An antibody Fv against a winged helix-turn-helix protein from Paenibacillus macerans

A binding site that mixes charged groups, hydroxyls, exposed backbone and nonpolar side chains poses a problem of compensation: each polar group that a binder covers gives up water and needs a partner in return. The target here, a winged helix-turn-helix domain-containing protein from Paenibacillus macerans, presents such a surface across its helices and loops. The binder is an antibody Fv, and each trial mutates the running best. All structures and binding outcomes described here come from computational prediction, not from measurement.

Target sequence: MKNDLPCALSHSEILLLTRLTENLGHIVRYNELLSVLFTEISVSDLQVYISRLRKKIEENPRKPKYLISIKGIGYMLMANRK

Starting design: VH: QVQLQQPGTDLVKPGASVKLSCKASGYTFTDFYMHWVKQRPGQGLEWIGNIFPDVDKINQNEKFKNKATLTVDKSSSTAYMHLSSLTSEDSAVYYCAIKKRPGSYWGQGTTLTVSS VL: DIVMTQSQKFMSTSVGDRVSVTCKASQNILNLLAWYQQKPGQSPKALIYSASNRASGVPDRFTGSGSGTDFTLTISDVQSEDLTEYFCEQSYESTRTFGGGTKLEIK

Structure prediction before any mutation:
């Protein structure tokens, strides 16, 4: 495990998290997130990767505090506040 | 390197069931959807469905809802497709595939023959 | 389901020609379109992903274009090994669909 981030992140999770972190506090659209991945998936399939990432970075993945869905548009990573 | 290994042929009788396998290697099995595709002789490609191995999330063509069941065994990095109530219409080559940029990887296909 | 239509099942061409294979989606699929080549007795091989990006090892003579509903695979300087079958596939919806295929034949 890395000192600040679990070593359990998959390559796809790293790619998504990196793009989201580069745009902290701003919406990253579905197509932009799909464009960083090394796989061809649908927009709805993106949820599988987001869910897995939430399990690793959220206190409660079912009530996300940091990795927020913007329905119909994309996702946003909130800046760490507390 | 990515490899998807499928048995070459299987011969079954009408009404039986079969479980087709696809053994994966050379990539992180749990990070990619595994797709299954049907191709009847001399015909085009027909998407059956896919499964995300980490959480067993399945997307499936409605046409195959009562025909095909997709599963995985993460410990052996193997995907399975169970086909039930076989008829001659099920005689086809069945491919497994993943989509990993900059390309895609396909098994050799299993030729299933349903014959009395 | 999104219907993918390849209007020509067969196309005649000659070695050295330029040929374009078309694929039309029944709705806007953005650029979420792939092209595959399939030789007799073999598995499909990816040529293009995301409408216009060549897959690894695919010669420059293969180009993909289009977005929305109308997509084209263009083969410049056709080689004898290119005289085979081509399929498009959309990945816009979870339920994927393929086009019916286009076979390139010698003129």
């Amino acid at each position: 495990m890395k000192n600040d981030l679990p070593c359990a992140l998959s390559h796809s999770e790293i790619l998504l998290l990196t793009r989201l972190t580069e745009n902290l506090g701003h919406i990253v659209r579905y197509n932009e997130l799909l464009s960083v991945l090394f796989t061809e998936i649908s927009v709805s399939d993106l949820q599988v990767y987001i869910s897995r990432l939430r399990k690793k970075i959220e206190e409660n993945p079912r009530k996300p505090k940091y990795l927020i869905s913007i329905k119909g548009i994309g996702y946003m990573l909130m800046a760490n506040r507390k | 390197q990515v490899q998807l290994q499928q048995p070459g042929t299987d011969l079954v009788k009408p009404g039986a069931s079969v479980k087709l396998s696809c053994k994966a290697s050379g990539y992180t099995f749990t990070d990619f959807y595994m797709h299954w595709v049907k191709q009847r002789p001399g015909q085009g490609l027909e998407w059956i469905g896919n499964i995300f191995p980490d959480v067993d999330k399945i997307n499936q063509n409605e046409k195959f809802k009562n025909k095909a069941t997709l599963t995985v065994d993460k410990s052996s990095s193997t995907a399975y497709m169970h086909l039930s109530s076989l008829t001659s219409e099920d005689s086809a080559v069945y491919y497994c595939a993943i989509k990993k940029r900059p390309g895609s990887y396909w098994g050799q296909g299993t030729t299933l023959t349903v014959s009395s | 389901d999104i219907v993918m239509t390849q209007s020509q099942k067969f196309m005649s061409t000659s070695v050295g020609d330029r040929v374009s294979v078309t694929c039309k989606a029944s709705q806007n699929i953005l650029n979420l379109l792939a092209w595959y080549q399939q030789k007799p007795g073999q598995s499909p091989k990816a040529l293009i992903y995301s409408a216009s990006n060549r897959a690894s090892g695919v010669p420059d003579r293969f180009t993909g274009s289009g977005s929305g509903t109308d997509f084209t695979l263009t083969i410049s300087d056709v080689q004898s090994e290119d005289l085979t079958e081509y399929f498009c596939e959309q990945s816009y919806e979870s339920t994927r669909t393929f086009g019916g295929g286009t076979k390139l034949e010698i003129k």

Numbering is sequential along each chain and follows no antibody convention. Binder residues are labelled heavy or light, and all others belong to the target.

In the starting model, heavy D31 hydrogen-bonds to S10 and S12, and both it and heavy D54 form salt bridges with R52. Heavy F52 lies against V48, Y49 and R52. Heavy R101 runs along the backbone from S35 to F38 and pairs with E40, while heavy Y33, heavy N59 and light R96 converge on D45.

The first trial introduces light L32Q, and in its presence predicted binding appears greatly enhanced. The leucine, in CDR-L1, has no stable contact with the target, whereas the glutamine hydrogen-bonds to the backbone of I41. Nearby, heavy Y33 gives up its hydrogen bond to D45 and gains contact with V48. The likely source of the benefit is that an amide can satisfy exposed loop backbone, which a hydrocarbon cannot. The mutation is carried forward.

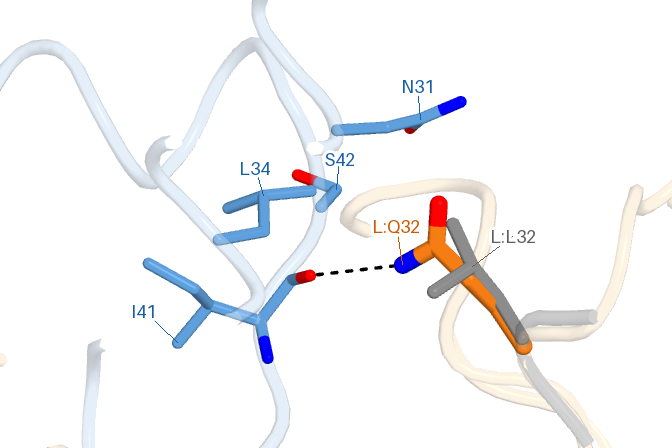
Light L32Q near target N31, L34, I41 and S42, with the old side chain in gray, the new one in orange and the target residues in blue. These views use one predicted model apiece and draw its polar contacts as dashes; a bond that most other predictions lack is treated as absent in the text.

For heavy F32Y, the predicted outcome is essentially no change in engagement of the target. Either ring at this CDR-H1 position rests against T39, and the added hydroxyl finds no partner. The running best keeps phenylalanine.

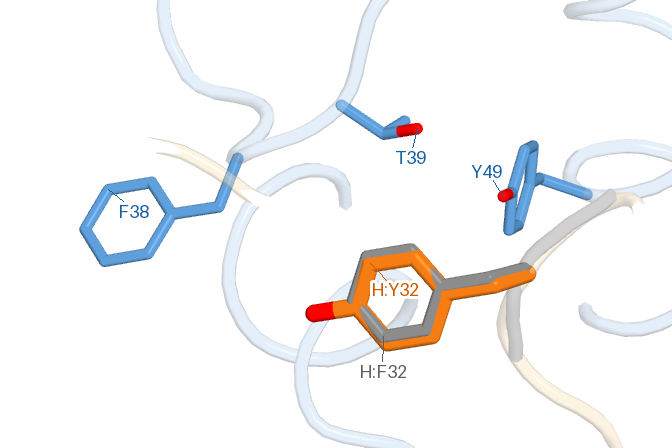
Heavy F32Y beside target F38, T39 and Y49.

The next trial combines heavy F32Y with light E93D, which according to the prediction makes the binder no better or worse at holding the target. The tyrosine again meets T39. The acid in CDR-L3 only grazes S42 at either length, so shortening it has little to disturb. Neither mutation is retained.

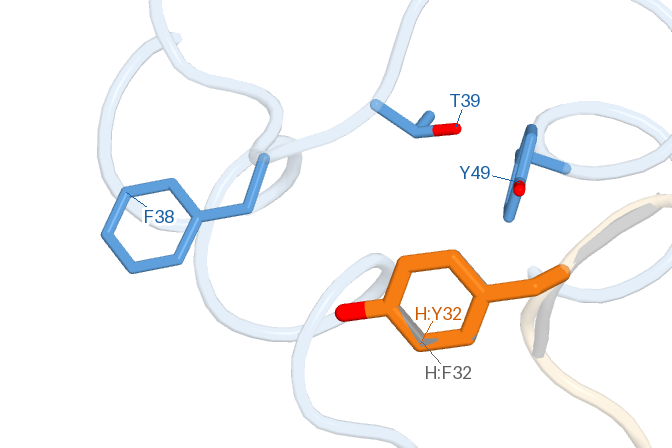
Heavy F32Y, from its trial with light E93D, alongside target F38, T39 and Y49.

Heavy Y33N together with heavy R101S is predicted to be strongly unfavorable for binding. In the running best, the CDR-H1 tyrosine covers I41, D45 and V48. The CDR-H3 arginine hydrogen-bonds to the backbone of S35 and L37, pairs backbone to backbone with F38, and forms a salt bridge with E40. With both side chains shortened, the Fv cannot be placed reliably on the target, so no new contacts can be described. The loss cannot be divided between the mutations, and both are discarded.

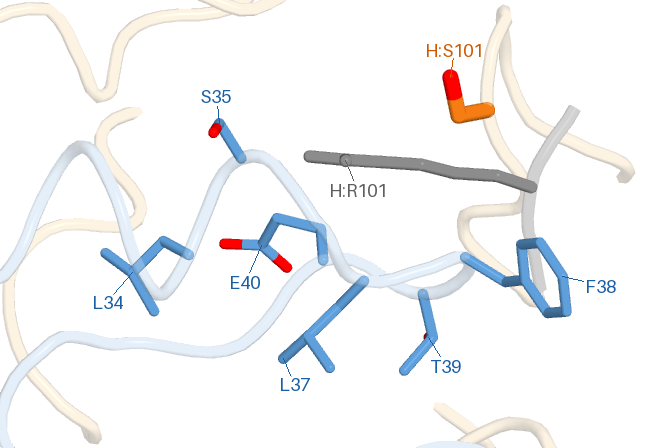
Heavy R101S with target L34, S35, L37, F38, T39 and E40.

The paired mutations heavy F52L and light L30Q boost predicted affinity for the target. In CDR-H2, the phenylalanine spans V48, Y49 and R52, while the leucine contacts only Y49, and heavy Y33 shifts from V48 to Y49. Light position 30, in CDR-L1, merely brushes N31 before and after. A smaller side chain may let its neighbours settle better against the helix, but neither mutation is isolated and the contacts offer no clear explanation. Both enter the running best.

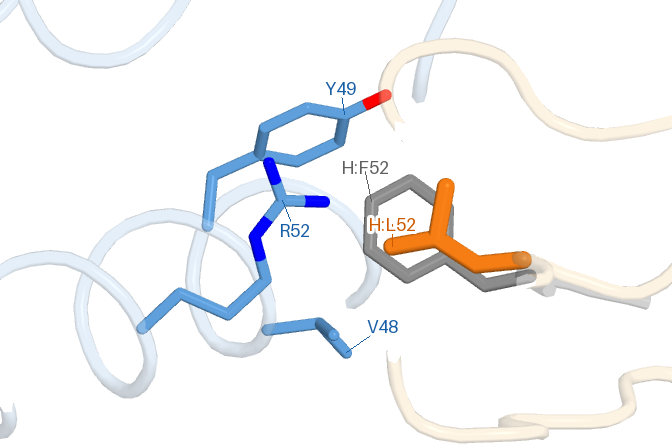
Heavy F52L facing target V48, Y49 and R52.

In the presence of heavy N59R and light R96I, modelled binding appears diminished. The CDR-H2 asparagine hydrogen-bonds to D45, but the longer arginine only skims S44 and D45, despite its complementary charge. In CDR-L3, the isoleucine loses both the salt bridge to D45 and the hydrogen bond to the E40 backbone. Light S94 also releases S44 and D45, and light S91 leaves E40. The polar network around D45 is thus thinned, though this trial alone cannot say which mutation is responsible. The pair is dropped.

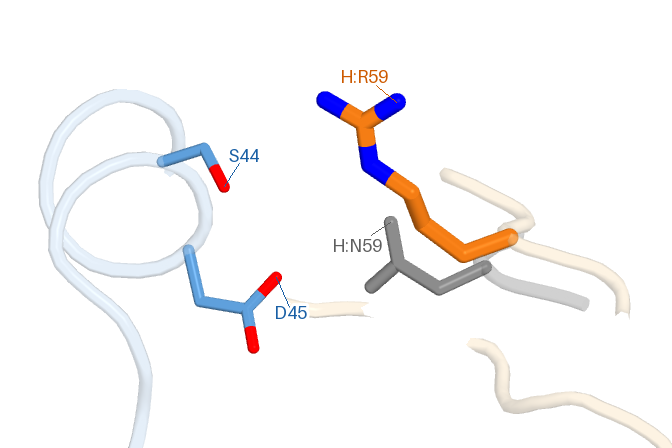
Heavy N59R near target S44 and D45.

With heavy F32H, the computed outcome is a loss of engagement. Where phenylalanine rests against T39, histidine has only marginal contact with F38, T39 and Y49, and light S91 loses its contact with E40. Since tyrosine is tolerated, the position seems to need a six-membered ring that the smaller, more polar imidazole cannot replace. Phenylalanine stays.

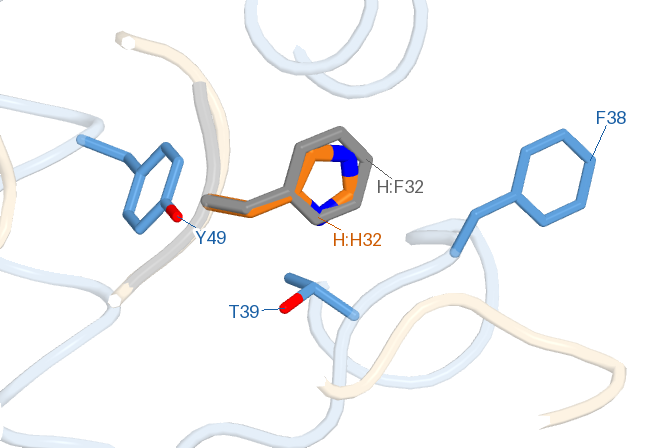
Heavy F32H among target F38, T39 and Y49.

According to the prediction, heavy D54E leaves the binder about as good at holding the target. Both acids lie against R52 from CDR-H2 and form a salt bridge with it, and heavy L52 gains contact with the same arginine. The flexibility of R52 presumably absorbs the extra methylene. The running best is unchanged.

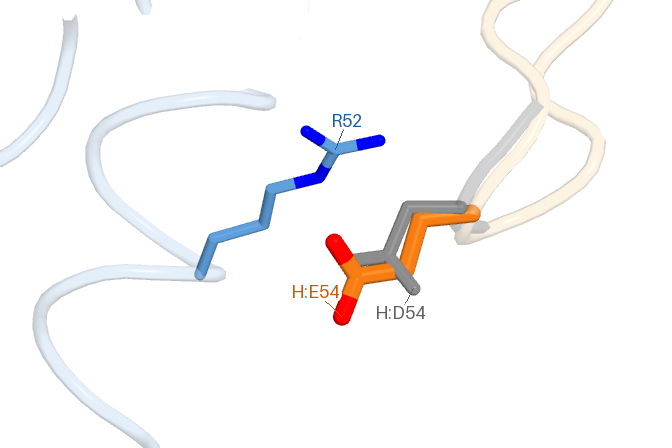
Heavy D54E opposite target R52.

Light S94T is unfavorable for binding in the model. The CDR-L3 serine hydrogen-bonds to S42, S44 and D45, whereas threonine keeps only S44, and the contact of light S91 with E40 disappears. Although the hydroxyl is conserved, the added methyl probably restricts its orientation within this polar cluster. Serine is kept.

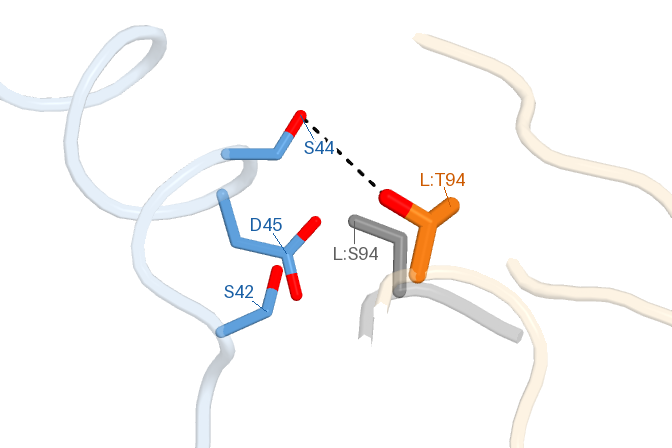
Light S94T next to target S42, S44 and D45.

The heavy L52Y mutation severely compromises predicted affinity. Leucine contacts Y49 alone, while tyrosine reaches V48, Y49 and R52 and also hydrogen-bonds to R52. Elsewhere, heavy R101 loses its hydrogen bond to the S35 backbone. A bulky ring may shift the Fv at the expense of distant contacts, which would agree with the earlier gain when phenylalanine was replaced. A richer set of local contacts evidently need not make a better design, and leucine remains.

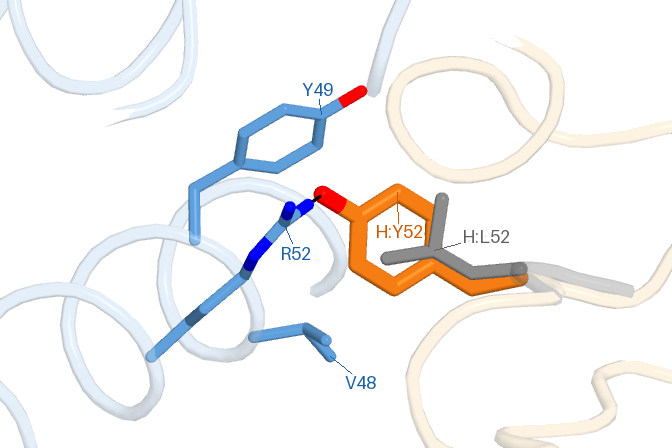
Heavy L52Y against target V48, Y49 and R52.

In the presence of light R96Y, predicted binding appears unaffected. Tyrosine preserves the hydrogen bond to the E40 backbone but cannot form the salt bridge with D45. New hydrogen bonds appear from heavy Y33 to D45 and from light S50 to E40. These may compensate, or the salt bridge may simply contribute little. The mutation is not adopted.

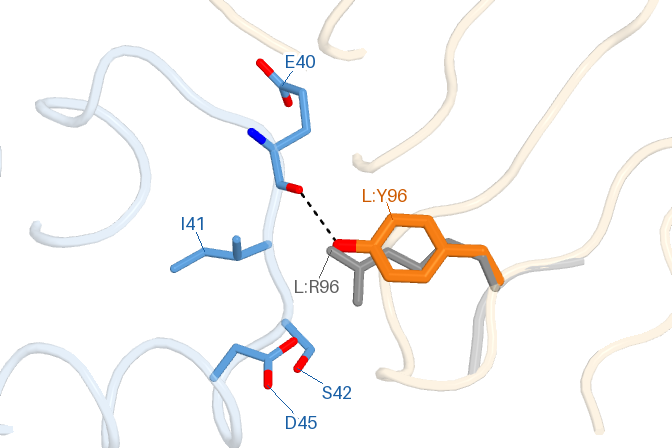
Light R96Y with target E40, I41, S42 and D45.

The expected outcome of heavy K100L is no appreciable change in engagement. Lysine and leucine alike make only glancing contact with F38, so this CDR-H3 side chain seems too peripheral for its charge to matter. The running best retains lysine.

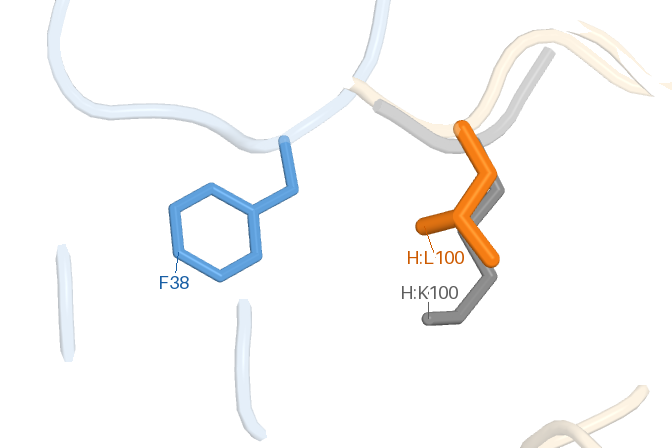
Heavy K100L near target F38.

According to the prediction, heavy R101I with light Q32Y makes the binder much worse at holding the target. Isoleucine keeps the backbone pairing with F38 and lies against F38, T39 and E40, but forfeits the salt bridge to E40 and the hydrogen bonds to the S35 and L37 backbone. Tyrosine exchanges the glutamine's bond to the I41 backbone for a hydrogen bond to N31 and contact with L34. Both mutations remove side-chain bonds to the same stretch of target backbone, and either could account for the loss. Neither is kept.

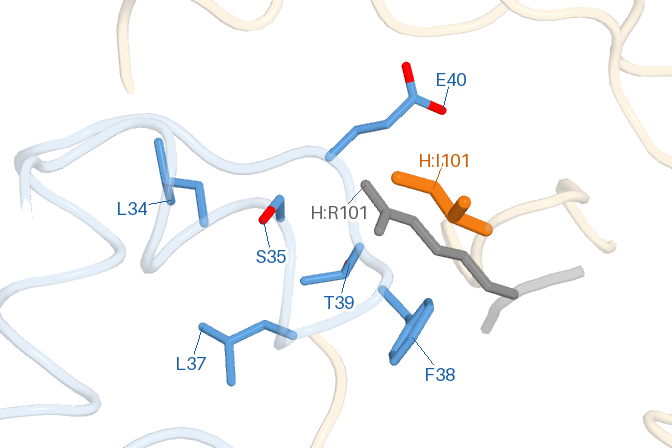
Heavy R101I along target L34, S35, L37, F38, T39 and E40.

The combination of heavy D54E and heavy N59I is computed to be unfavorable for binding. Glutamate maintains the salt bridge with R52, but isoleucine cannot hydrogen-bond to D45 as asparagine does, and scarcely reaches it. Heavy D31 loses its salt bridge to R52, heavy R101 its bond to S35 and light S94 its bond to D45. New contacts from heavy Y33, heavy L52 and heavy V55 apparently do not make up for this. Because heavy D54E is neutral alone, heavy N59I is the likelier cause, and the pair is set aside.

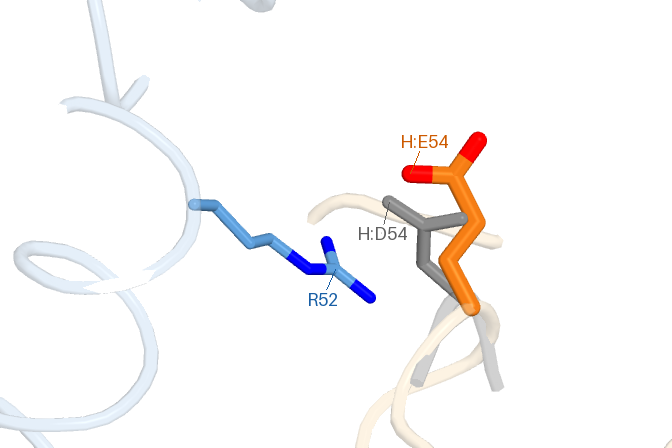
Heavy D54E, from its trial with heavy N59I, beside target R52.

The heavy D31N mutation sharply compromises modelled affinity. The CDR-H1 aspartate hydrogen-bonds to S10 and to the side chain and backbone of S12, forms a salt bridge with R52, and bonds to Y49 through its own backbone. Asparagine is left with faint contact to T39 and Y49. Heavy T30 loses R52, and heavy Y33 and heavy L52 lose Y49, while new contacts arise from heavy R101 to L34 and from light Y92 to V43. As the two side chains are nearly identical in shape, the carboxylate itself appears to anchor this end of the interface. Aspartate is retained.

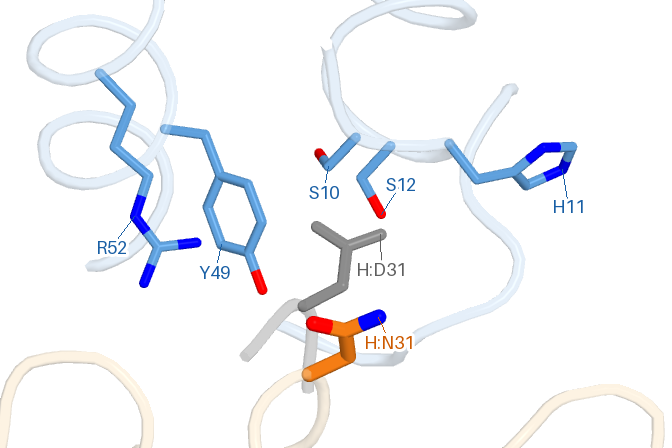
Heavy D31N with target S10, H11, S12, Y49 and R52.

In the presence of heavy K57H, predicted binding appears enhanced. Both residues contact V48 from CDR-H2. Heavy L52 gains contact with R52, although heavy D54 also comes close to the like charge of E13. A compact, largely neutral ring may suit the valine better than a flexible cation does, but the contacts explain the gain only in part. Histidine joins the running best.

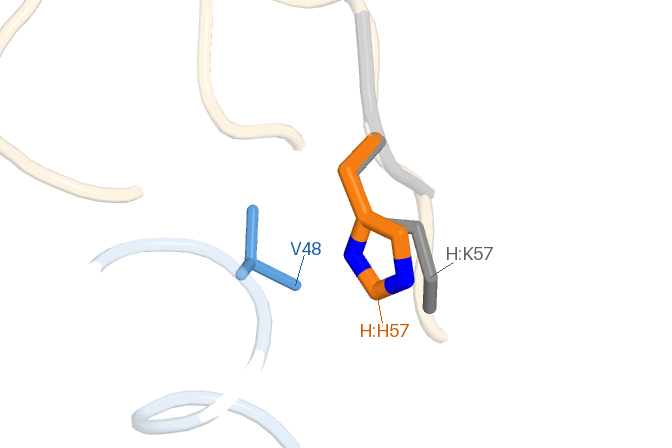
Heavy K57H against target V48.

For light R96P, the predicted outcome is no real change in engagement. Proline makes no lasting contact, so the bonds to the E40 backbone and D45 are lost, as is the contact of light S91 with E40. Taken with the tyrosine result, this suggests that the arginine is dispensable, and that heavy N59R is the likelier cause of the loss in the earlier pair with light R96I. The running best stays as it is.

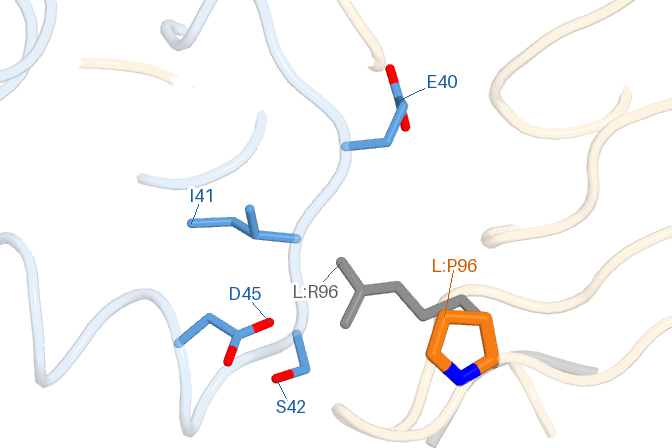
Light R96P near target E40, I41, S42 and D45.

The best design overall carries light L30Q, light L32Q, heavy F52L and heavy K57H. It is predicted to bind far better than the starting design, and its interface is modelled with confidence.

Final design: VH: QVQLQQPGTDLVKPGASVKLSCKASGYTFTDFYMHWVKQRPGQGLEWIGNILPDVDHINQNEKFKNKATLTVDKSSSTAYMHLSSLTSEDSAVYYCAIKKRPGSYWGQGTTLTVSS VL: DIVMTQSQKFMSTSVGDRVSVTCKASQNIQNQLAWYQQKPGQSPKALIYSASNRASGVPDRFTGSGSGTDFTLTISDVQSEDLTEYFCEQSYESTRTFGGGTKLEIK

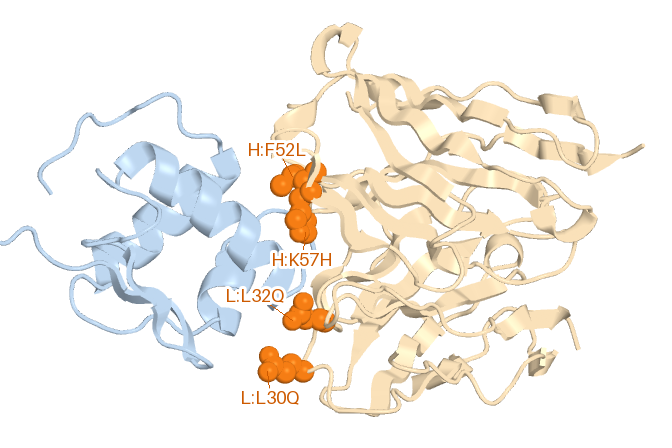
The whole final complex, with the target in pale blue, the binder in pale orange and the side chains that differ from the start as orange spheres.

The predictions favor a binder that gives this target's polar groups closely fitted partners. The clearest preferences are an aspartate at heavy 31 for S10, S12 and R52, a glutamine at light 32 for the I41 backbone, and a serine at light 94 for S42, S44 and D45. Arginine at heavy 101, tyrosine at heavy 33 and asparagine at heavy 59 also seem worth keeping, although each is tested only in combination. For packing, the models favor phenylalanine or tyrosine at heavy 32 against T39, leucine at heavy 52 against Y49, and histidine at heavy 57 against V48. Either acid serves at heavy 54, and light 93, light 96 and heavy 100 tolerate change. The changes predicted to be best avoided are neutralizing heavy 31, branching light 94, placing histidine at heavy 32 or tyrosine at heavy 52, and giving up the side-chain hydrogen bonds to the target backbone between S35 and I41 made by heavy 101 and light 32.